# Tuning a minibinder against a RelB/DinJ family antitoxin

A phenylalanine projecting from a helix is the landmark of this site on the target, a bacterial type II toxin-antitoxin system RelB/DinJ family antitoxin. The starting 94-residue minibinder set two helices near that ring and paired its first strand with a target strand.

Target sequence: MGQMVEVALEIDVALKEQAEKVFAENGLTLEQATILFFEETVRLGKLPFELDEDLKQYIAEQPDTPASDSAGSVRA

Starting binder: EVITFRVPAKLLREALKAGTATLREEINSPVAAKMARIIASLMEAYAEAVDPEGGRRVIRLARRVKRDPSNKKLVLEFIDAAEEFLEEQEAADN

Backbone model:
Amino acid sequence: MGQMVEVALEIDVALKEQAEKVFAENGLTLEQATILFFEETVRLGKLPFELDEDLKQYIAEQPDTPASDSAGSVRA
Amino acid sequence: EVITFRVPAKLLREALKAGTATLREEINSPVAAKMARIIASLMEAYAEAVDPEGGRRVIRLARRVKRDPSNKKLVLEFIDAAEEFLEEQEAADN
């Protein structure tokens, strides 16, 4: 087991709860889903989902406050 | 609400490599500012944990990006510093 890094993210409570329901339907906690996202991104060498123009527009139209990140959003 | 995750340093390093490359590719995209803010947060956490002295510049740039993520010149400067730091960490593992 190598070194661990603690990452702190701010997330809207309602978004967090909604995402946790979807993850639970698939047998995952929020933490597990986040790690899986990192693992899939590394395995593929790219985002594990399409960041097409429709999704980009949707994200850009969201408020620029704590709703910027969900466990399924792209990042590293 | 603030949530925390623990991520293996090597996994985060590789994910940040992919993320900075994607951010560079998408620099003119309408999502670039949001992407930059999140990648900067992750990069800051990573550098603080693995080599805060060697990562001083990338940490400073990450903090600036978090405050001004729409500044494309700043974000690109951050990406360059981040890629350099990540490469140094990978080389140290070899």
């Amino acid at each position: 087991m190598g070194q661990m890094v603690e990452v702190a993210l701010e997330i809207d409570v309602a978004l967090k709860e909604q995402a946790e329901k979807v993850f639970a339907e698939n047998g995952l906690t929020l933490e597990q889903a986040t790690i899986l996202f990192f693992e899939e991104t590394v395995r593929l060498g790219k985002l594990p989902f399409e960041l097409d123009e429709d999704l980009k527009q949707y994200i850009a139209e969201q408020p620029d406050t704590p709703a910027s990140d969900s466990a399924g959003s792209v990042r590293a | 609400e603030v949530i925390t995750f623990r991520v293996p340093a090597k996994l985060l390093r590789e994910a940040l490599k992919a993320g900075t490359a994607t951010l560079r590719e998408e620099i003119n995209s309408p999502v670039a500012a949001k992407m930059a803010r999140i990648i900067a947060s992750l990069m800051e956490a990573y550098a603080e944990a693995v080599d805060p002295e060697g990562g001083r510049r990338v940490i400073r740039l990450a903090r600036r990006v978090k405050r001004d993520p729409s500044n494309k010149k700043l974000v690109l400067e951050f990406i360059d510093a981040a890629e350099e730091f990540l490469e140094e960490q990978e080389a140290a593992d070899n």

All structures and outcomes here were computed, not measured. Each step was compared with the template, the best design up to that point, and edits were carried forward only where stated.

## Step 1: L12Q

Binder Leu12, in the first helix, rested against target Val5 and Phe38. Relative to the template, L12Q made the predicted interaction weaker. No reliable pose emerged, but a polar amide probably suited this greasy patch poorly.

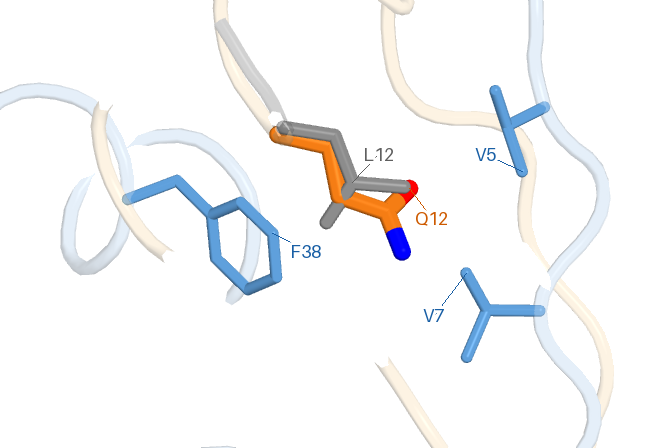
L12Q near target Val5 and Phe38, with the old side chain gray, the new one orange and target residues blue. Throughout, dashed lines are the polar contacts of just the one model drawn; the text follows the consensus of the predictions, so the two can differ.

## Step 2: I38T

Binder Ile38, in the second helix, lay against target Asp69 and Arg75. With I38T, modelled binding stayed level. The smaller threonine only grazed Asp69, suggesting that the original contacts contributed little.

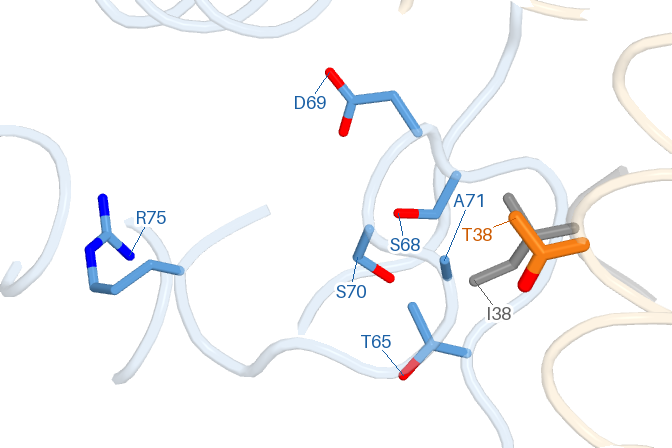
I38T near target Asp69, Ala71 and Arg75.

## Step 3: V2R/A15L

Binder Val2 skimmed target Ala8, Leu9 and Glu10 from the strand, while Ala15 in the first helix touched target Phe38. The variant was predicted to bind on par with the template. Arg2 met target Ala8, and Leu15 reached Phe38, Thr41 and Val42. Among other shifts, binder Leu12 lost Phe38, so gains and losses may have cancelled.

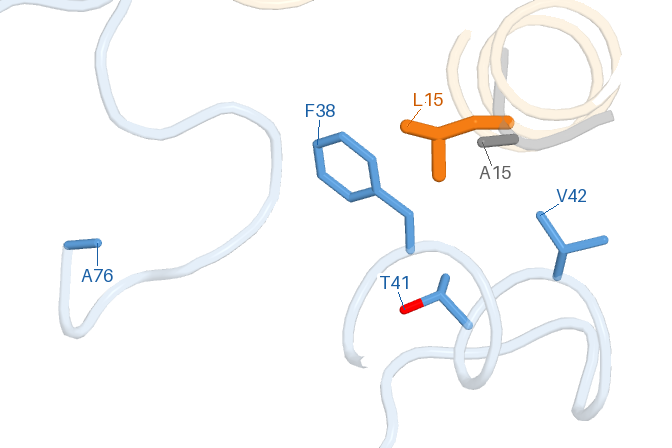
A15L near target Phe38, Thr41 and Val42.

## Step 4: F5L

Binder Phe5 paired its backbone with target Val7 and leaned on Leu9, Glu31 and Thr34. Introducing F5L kept the expected affinity about the same. Leucine lost Leu9 but retained the rest, apparently supplying enough hydrophobic bulk.

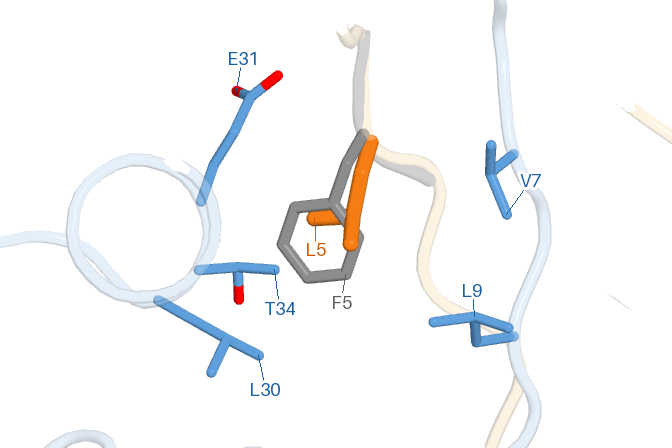
F5L near target Leu9, Glu31 and Thr34.

## Step 5: R37K/A49P

In the binder's second helix, Arg37 formed a salt bridge with target Asp64, while Ala49 touched target Val5 and hydrogen-bonded through its backbone to Gln3. In silico, the pair looked like a wash. Pro49 preserved both contacts, whereas Lys37 lost the bridge and merely brushed target Thr65, so that bridge seemed dispensable.

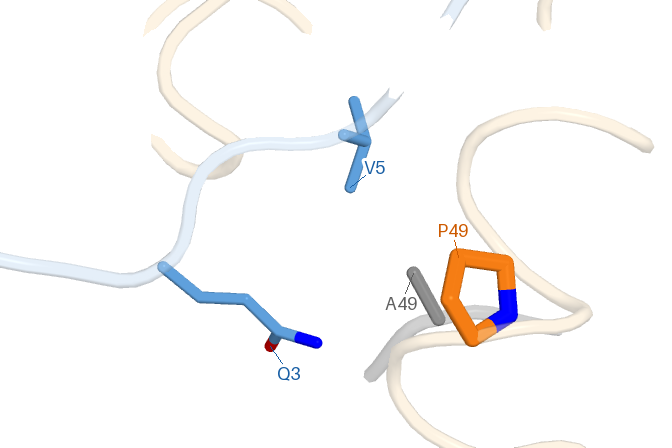
A49P near target Gln3 and Val5.

## Step 6: V7E

Binder Val7 paired with target Val5 along the strand and nestled against Ile35 and Phe38. Computed target engagement was reduced by V7E. The complex could not be placed confidently; the cost of burying a carboxylate among hydrophobic groups was a likely cause.

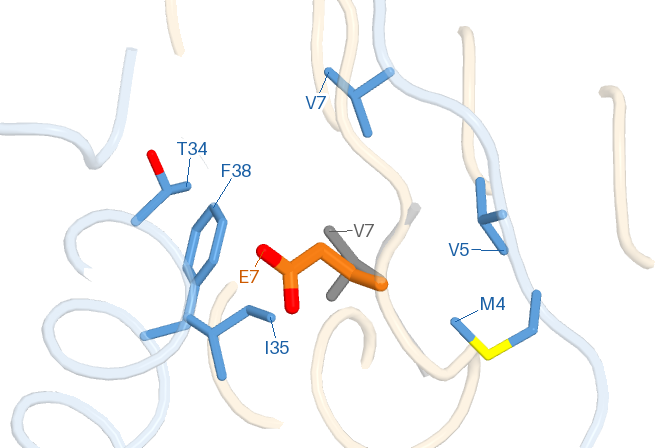
V7E near target Val5, Ile35 and Phe38.

## Step 7: T4D/K34I

Binder Thr4 lay across target Glu6 and Ala8, and Lys34 in the second helix hydrogen-bonded to the backbone of target Ile59 and Gln62. Together, the edits weakened the predicted interaction and left the pose uncertain. Aspartate may have repelled Glu6, and isoleucine's side chain cannot donate hydrogen bonds, but neither edit was tested alone.

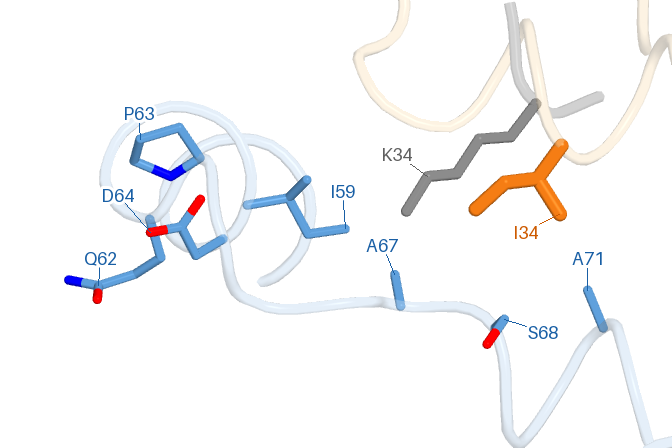
K34I near target Ile59 and Gln62.

## Step 8: I3F

Binder Ile3 paired its backbone with target Leu9 and contacted Leu9, Ile11 and Lys16. With I3F, modelled binding rose, and this variant became the template. Phe3 kept the pairing but now lay against target Leu30, Glu31 and Thr34, while binder Val2 gained Ala8. The larger ring plausibly tied the strand to the target helix.

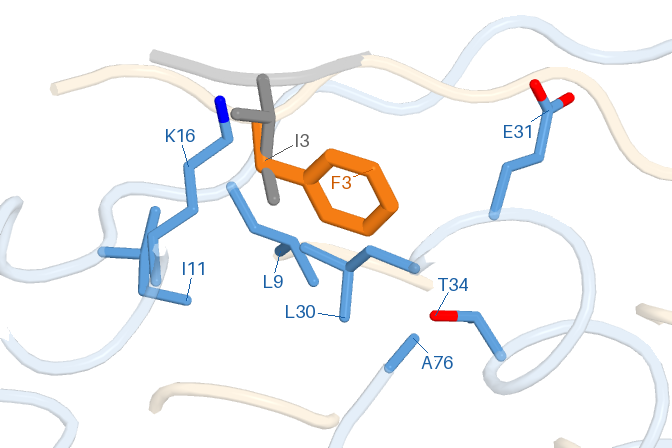
I3F near target Leu9, Leu30, Glu31 and Thr34.

## Step 9: L11K

Binder Leu11, in the first helix, covered target Phe38, Glu39 and Val42. The L11K variant was predicted to bind more weakly than the template. Lysine lost Phe38 and hardly reached the other two. Hydrophobic coverage apparently mattered more than a positive charge near Glu39.

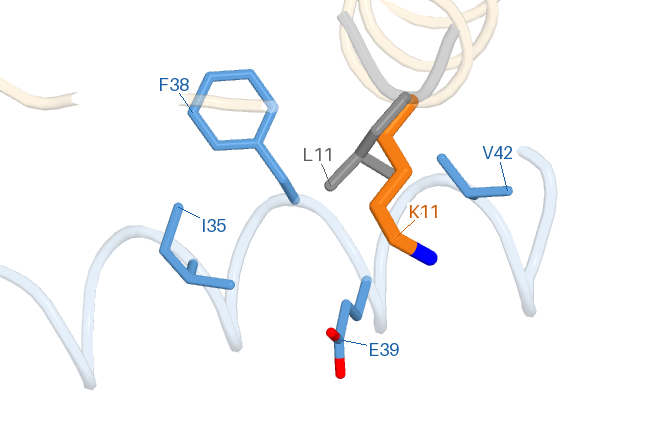
L11K near target Phe38, Glu39 and Val42.

## Step 10: F5R

In this template, binder Phe5 sat among target Val7, Leu9, Glu31, Thr34 and Phe38. Introducing F5R sharply lowered the expected affinity, and no trustworthy pose resulted. Since leucine had been tolerated earlier, the trouble was probably charge in a largely nonpolar pocket, more than loss of the ring.

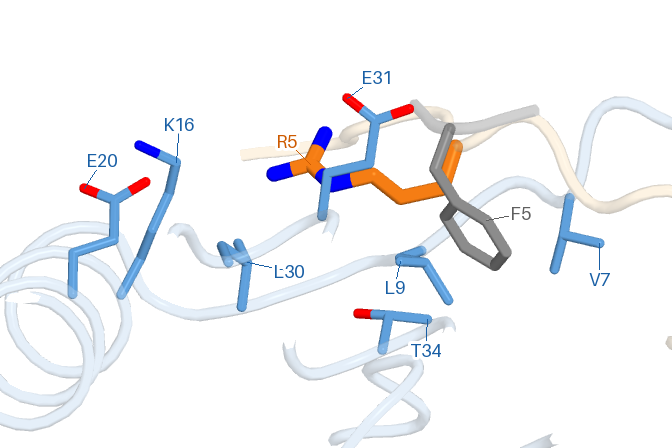
F5R near target Val7, Leu9, Glu31 and Thr34.

## Step 11: E1K/R6T

On the binder strand, Glu1 paired with target Ile11, touched Val13 and formed a salt bridge with Lys16. Binder Arg6 touched target Met4 and bonded through its backbone to Glu31. Checked computationally, the pair made little difference. The Lys16 and Met4 contacts disappeared, but both positions kept their backbone hydrogen bonds, which perhaps mattered more.

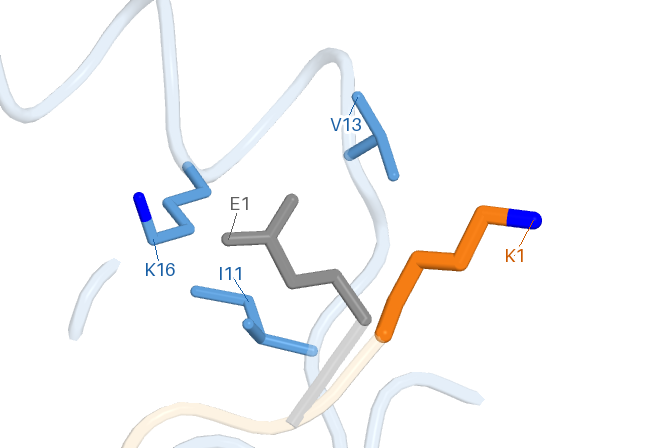
E1K near target Ile11, Val13 and Lys16.

## Step 12: T4M/I38E

Binder Thr4 now only skimmed target Glu6, Val7 and Ala8, and binder Ile38 grazed target Ala76. Predicted engagement fell with these edits. Met4 settled on Glu6 and Ala8, and Glu38 on target Pro66, but binder Glu1 lost its salt bridge, Val2 lost Ala8 and Phe3 lost Thr34. The strand may have shifted, or glutamate may have suited the acidic target loop poorly; the two effects were not separated.

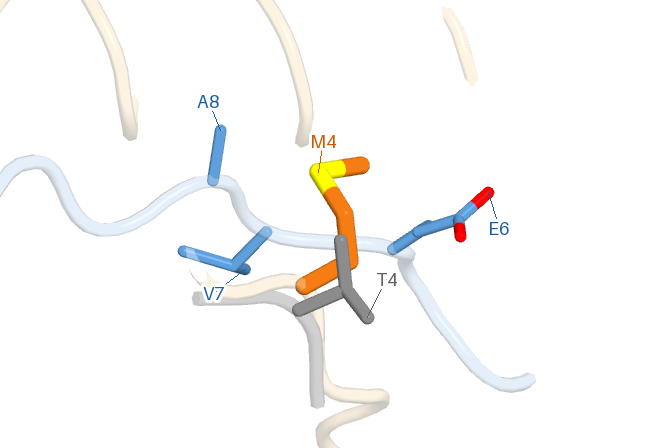
T4M near target Glu6, Val7 and Ala8.

## Step 13: E1K

Binder Glu1, which contacted target Ile11, Val13 and Lys16, was now changed alone. E1K made the modelled interaction neither stronger nor weaker. Lysine retained only the backbone pairing with Ile11, again suggesting that the salt bridge was optional.

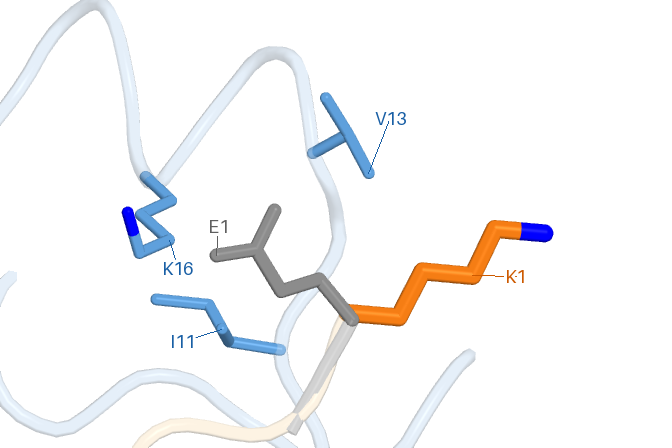
E1K beside target Ile11, Val13 and Lys16.

## Step 14: A15L

Binder Ala15 touched target Phe38. With A15L alone, predicted binding held steady. Leucine added target Thr41, but binder Leu42 lost Phe38, so the extra bulk seemed to trade one contact for another.

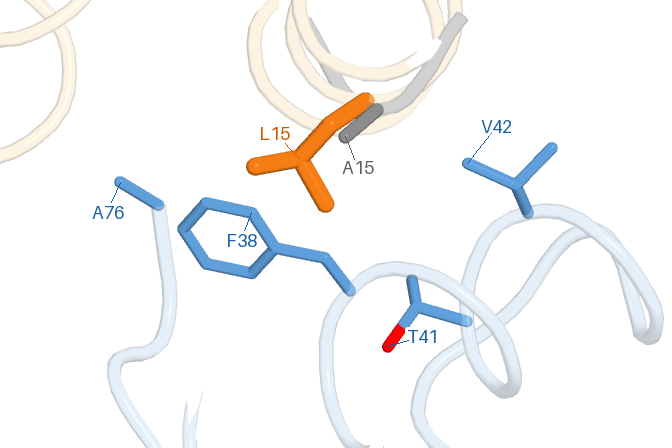
A15L beside target Phe38, Thr41 and Val42.

## Step 15: L12V

Binder Leu12 still spanned target Val5 and Phe38. The L12V variant was expected to bind more weakly than the template, and gave no dependable pose. Valine is shorter and less comfortable in a helix. Taken with L12Q, this suggested a need for both leucine's shape and its hydrophobicity.

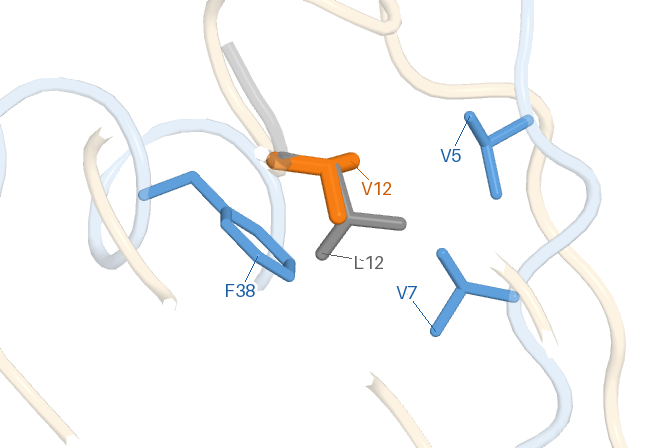
L12V near target Val5 and Phe38.

## Step 16: G19L

Binder Gly19, in the first helix, had no consistent target contact. In silico, G19L looked like a large upgrade, and it joined the template. Leu19 only brushed target Phe37, Phe38 and Leu47, while binder Leu42 gained target Leu9 and binder Pro30 lost Lys56. These contacts hardly explained so large a change. Replacing flexible glycine may have steadied the helix beside a hydrophobic patch.

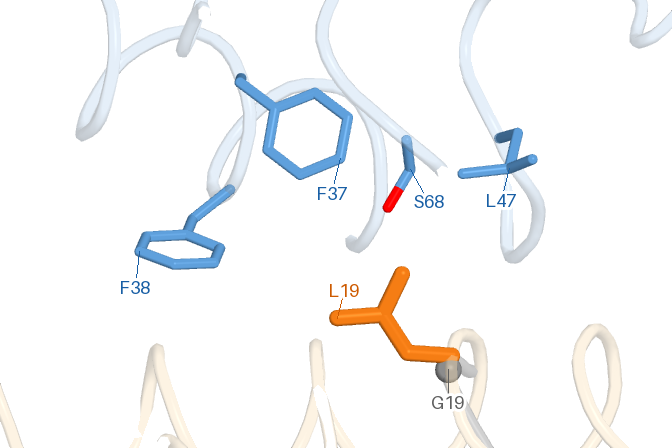
G19L near target Phe37, Phe38 and Leu47.

## Step 17: E1S/I38T

Binder Glu1 still contacted target Ile11, Val13 and Lys16, while binder Ile38 lightly touched target Leu9 and Pro66. Computed engagement improved, and both edits were kept. Ser1 retained Ile11 and Val13 but gave up Lys16, and Thr38 settled against target Ala71. Small polar groups may have suited these peripheral spots. Neither edit could take sole credit, since E1S was never tried alone and I38T had been neutral on an earlier template.

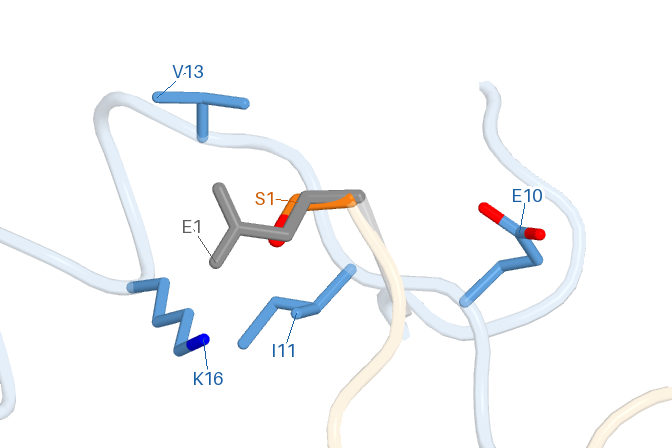
E1S near target Ile11, Val13 and Lys16.

## What this target wants from a binder

The best design carried E1S/I3F/G19L/I38T. It had a confidently modelled interface and was predicted to bind far better than the start.

Final binder: SVFTFRVPAKLLREALKALTATLREEINSPVAAKMARTIASLMEAYAEAVDPEGGRRVIRLARRVKRDPSNKKLVLEFIDAAEEFLEEQEAADN

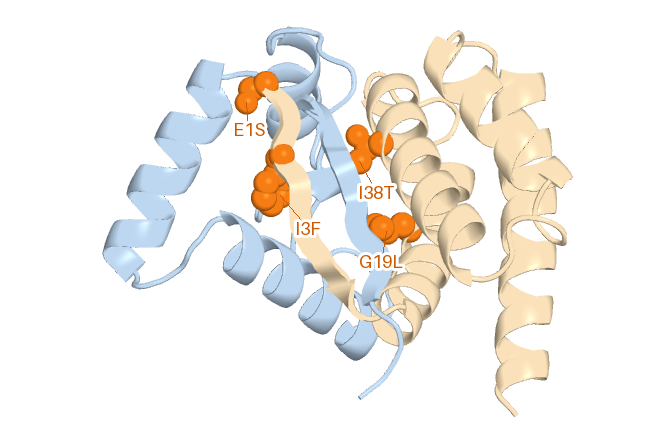
The final complex, with the target pale blue, the binder pale orange and the side chains that differ from the start as orange spheres.

The predictions favored a binder whose backbone at positions 1, 3, 5, 7 and 9 paired with target Ile11, Leu9, Val7, Val5 and Gln3, backed by hydrophobic side chains facing the target helix. On the binder, that meant phenylalanine at 3, phenylalanine or leucine at 5, valine at 7, and leucines at 11 and 12 around target Phe38. Leucine was strongly preferred to glycine at 19, whereas extra bulk at 15 brought no clear gain.

The edges were more forgiving: salt bridges from binder positions 1 and 37 appeared optional, and Ser1 with Thr38 was favored as a pair. The predictions argued against charge at binder positions 5, 7 and 11, against glutamine or valine at 12, and against the combinations T4D/K34I and T4M/I38E, which made keeping Thr4 and Lys34 the cautious choice.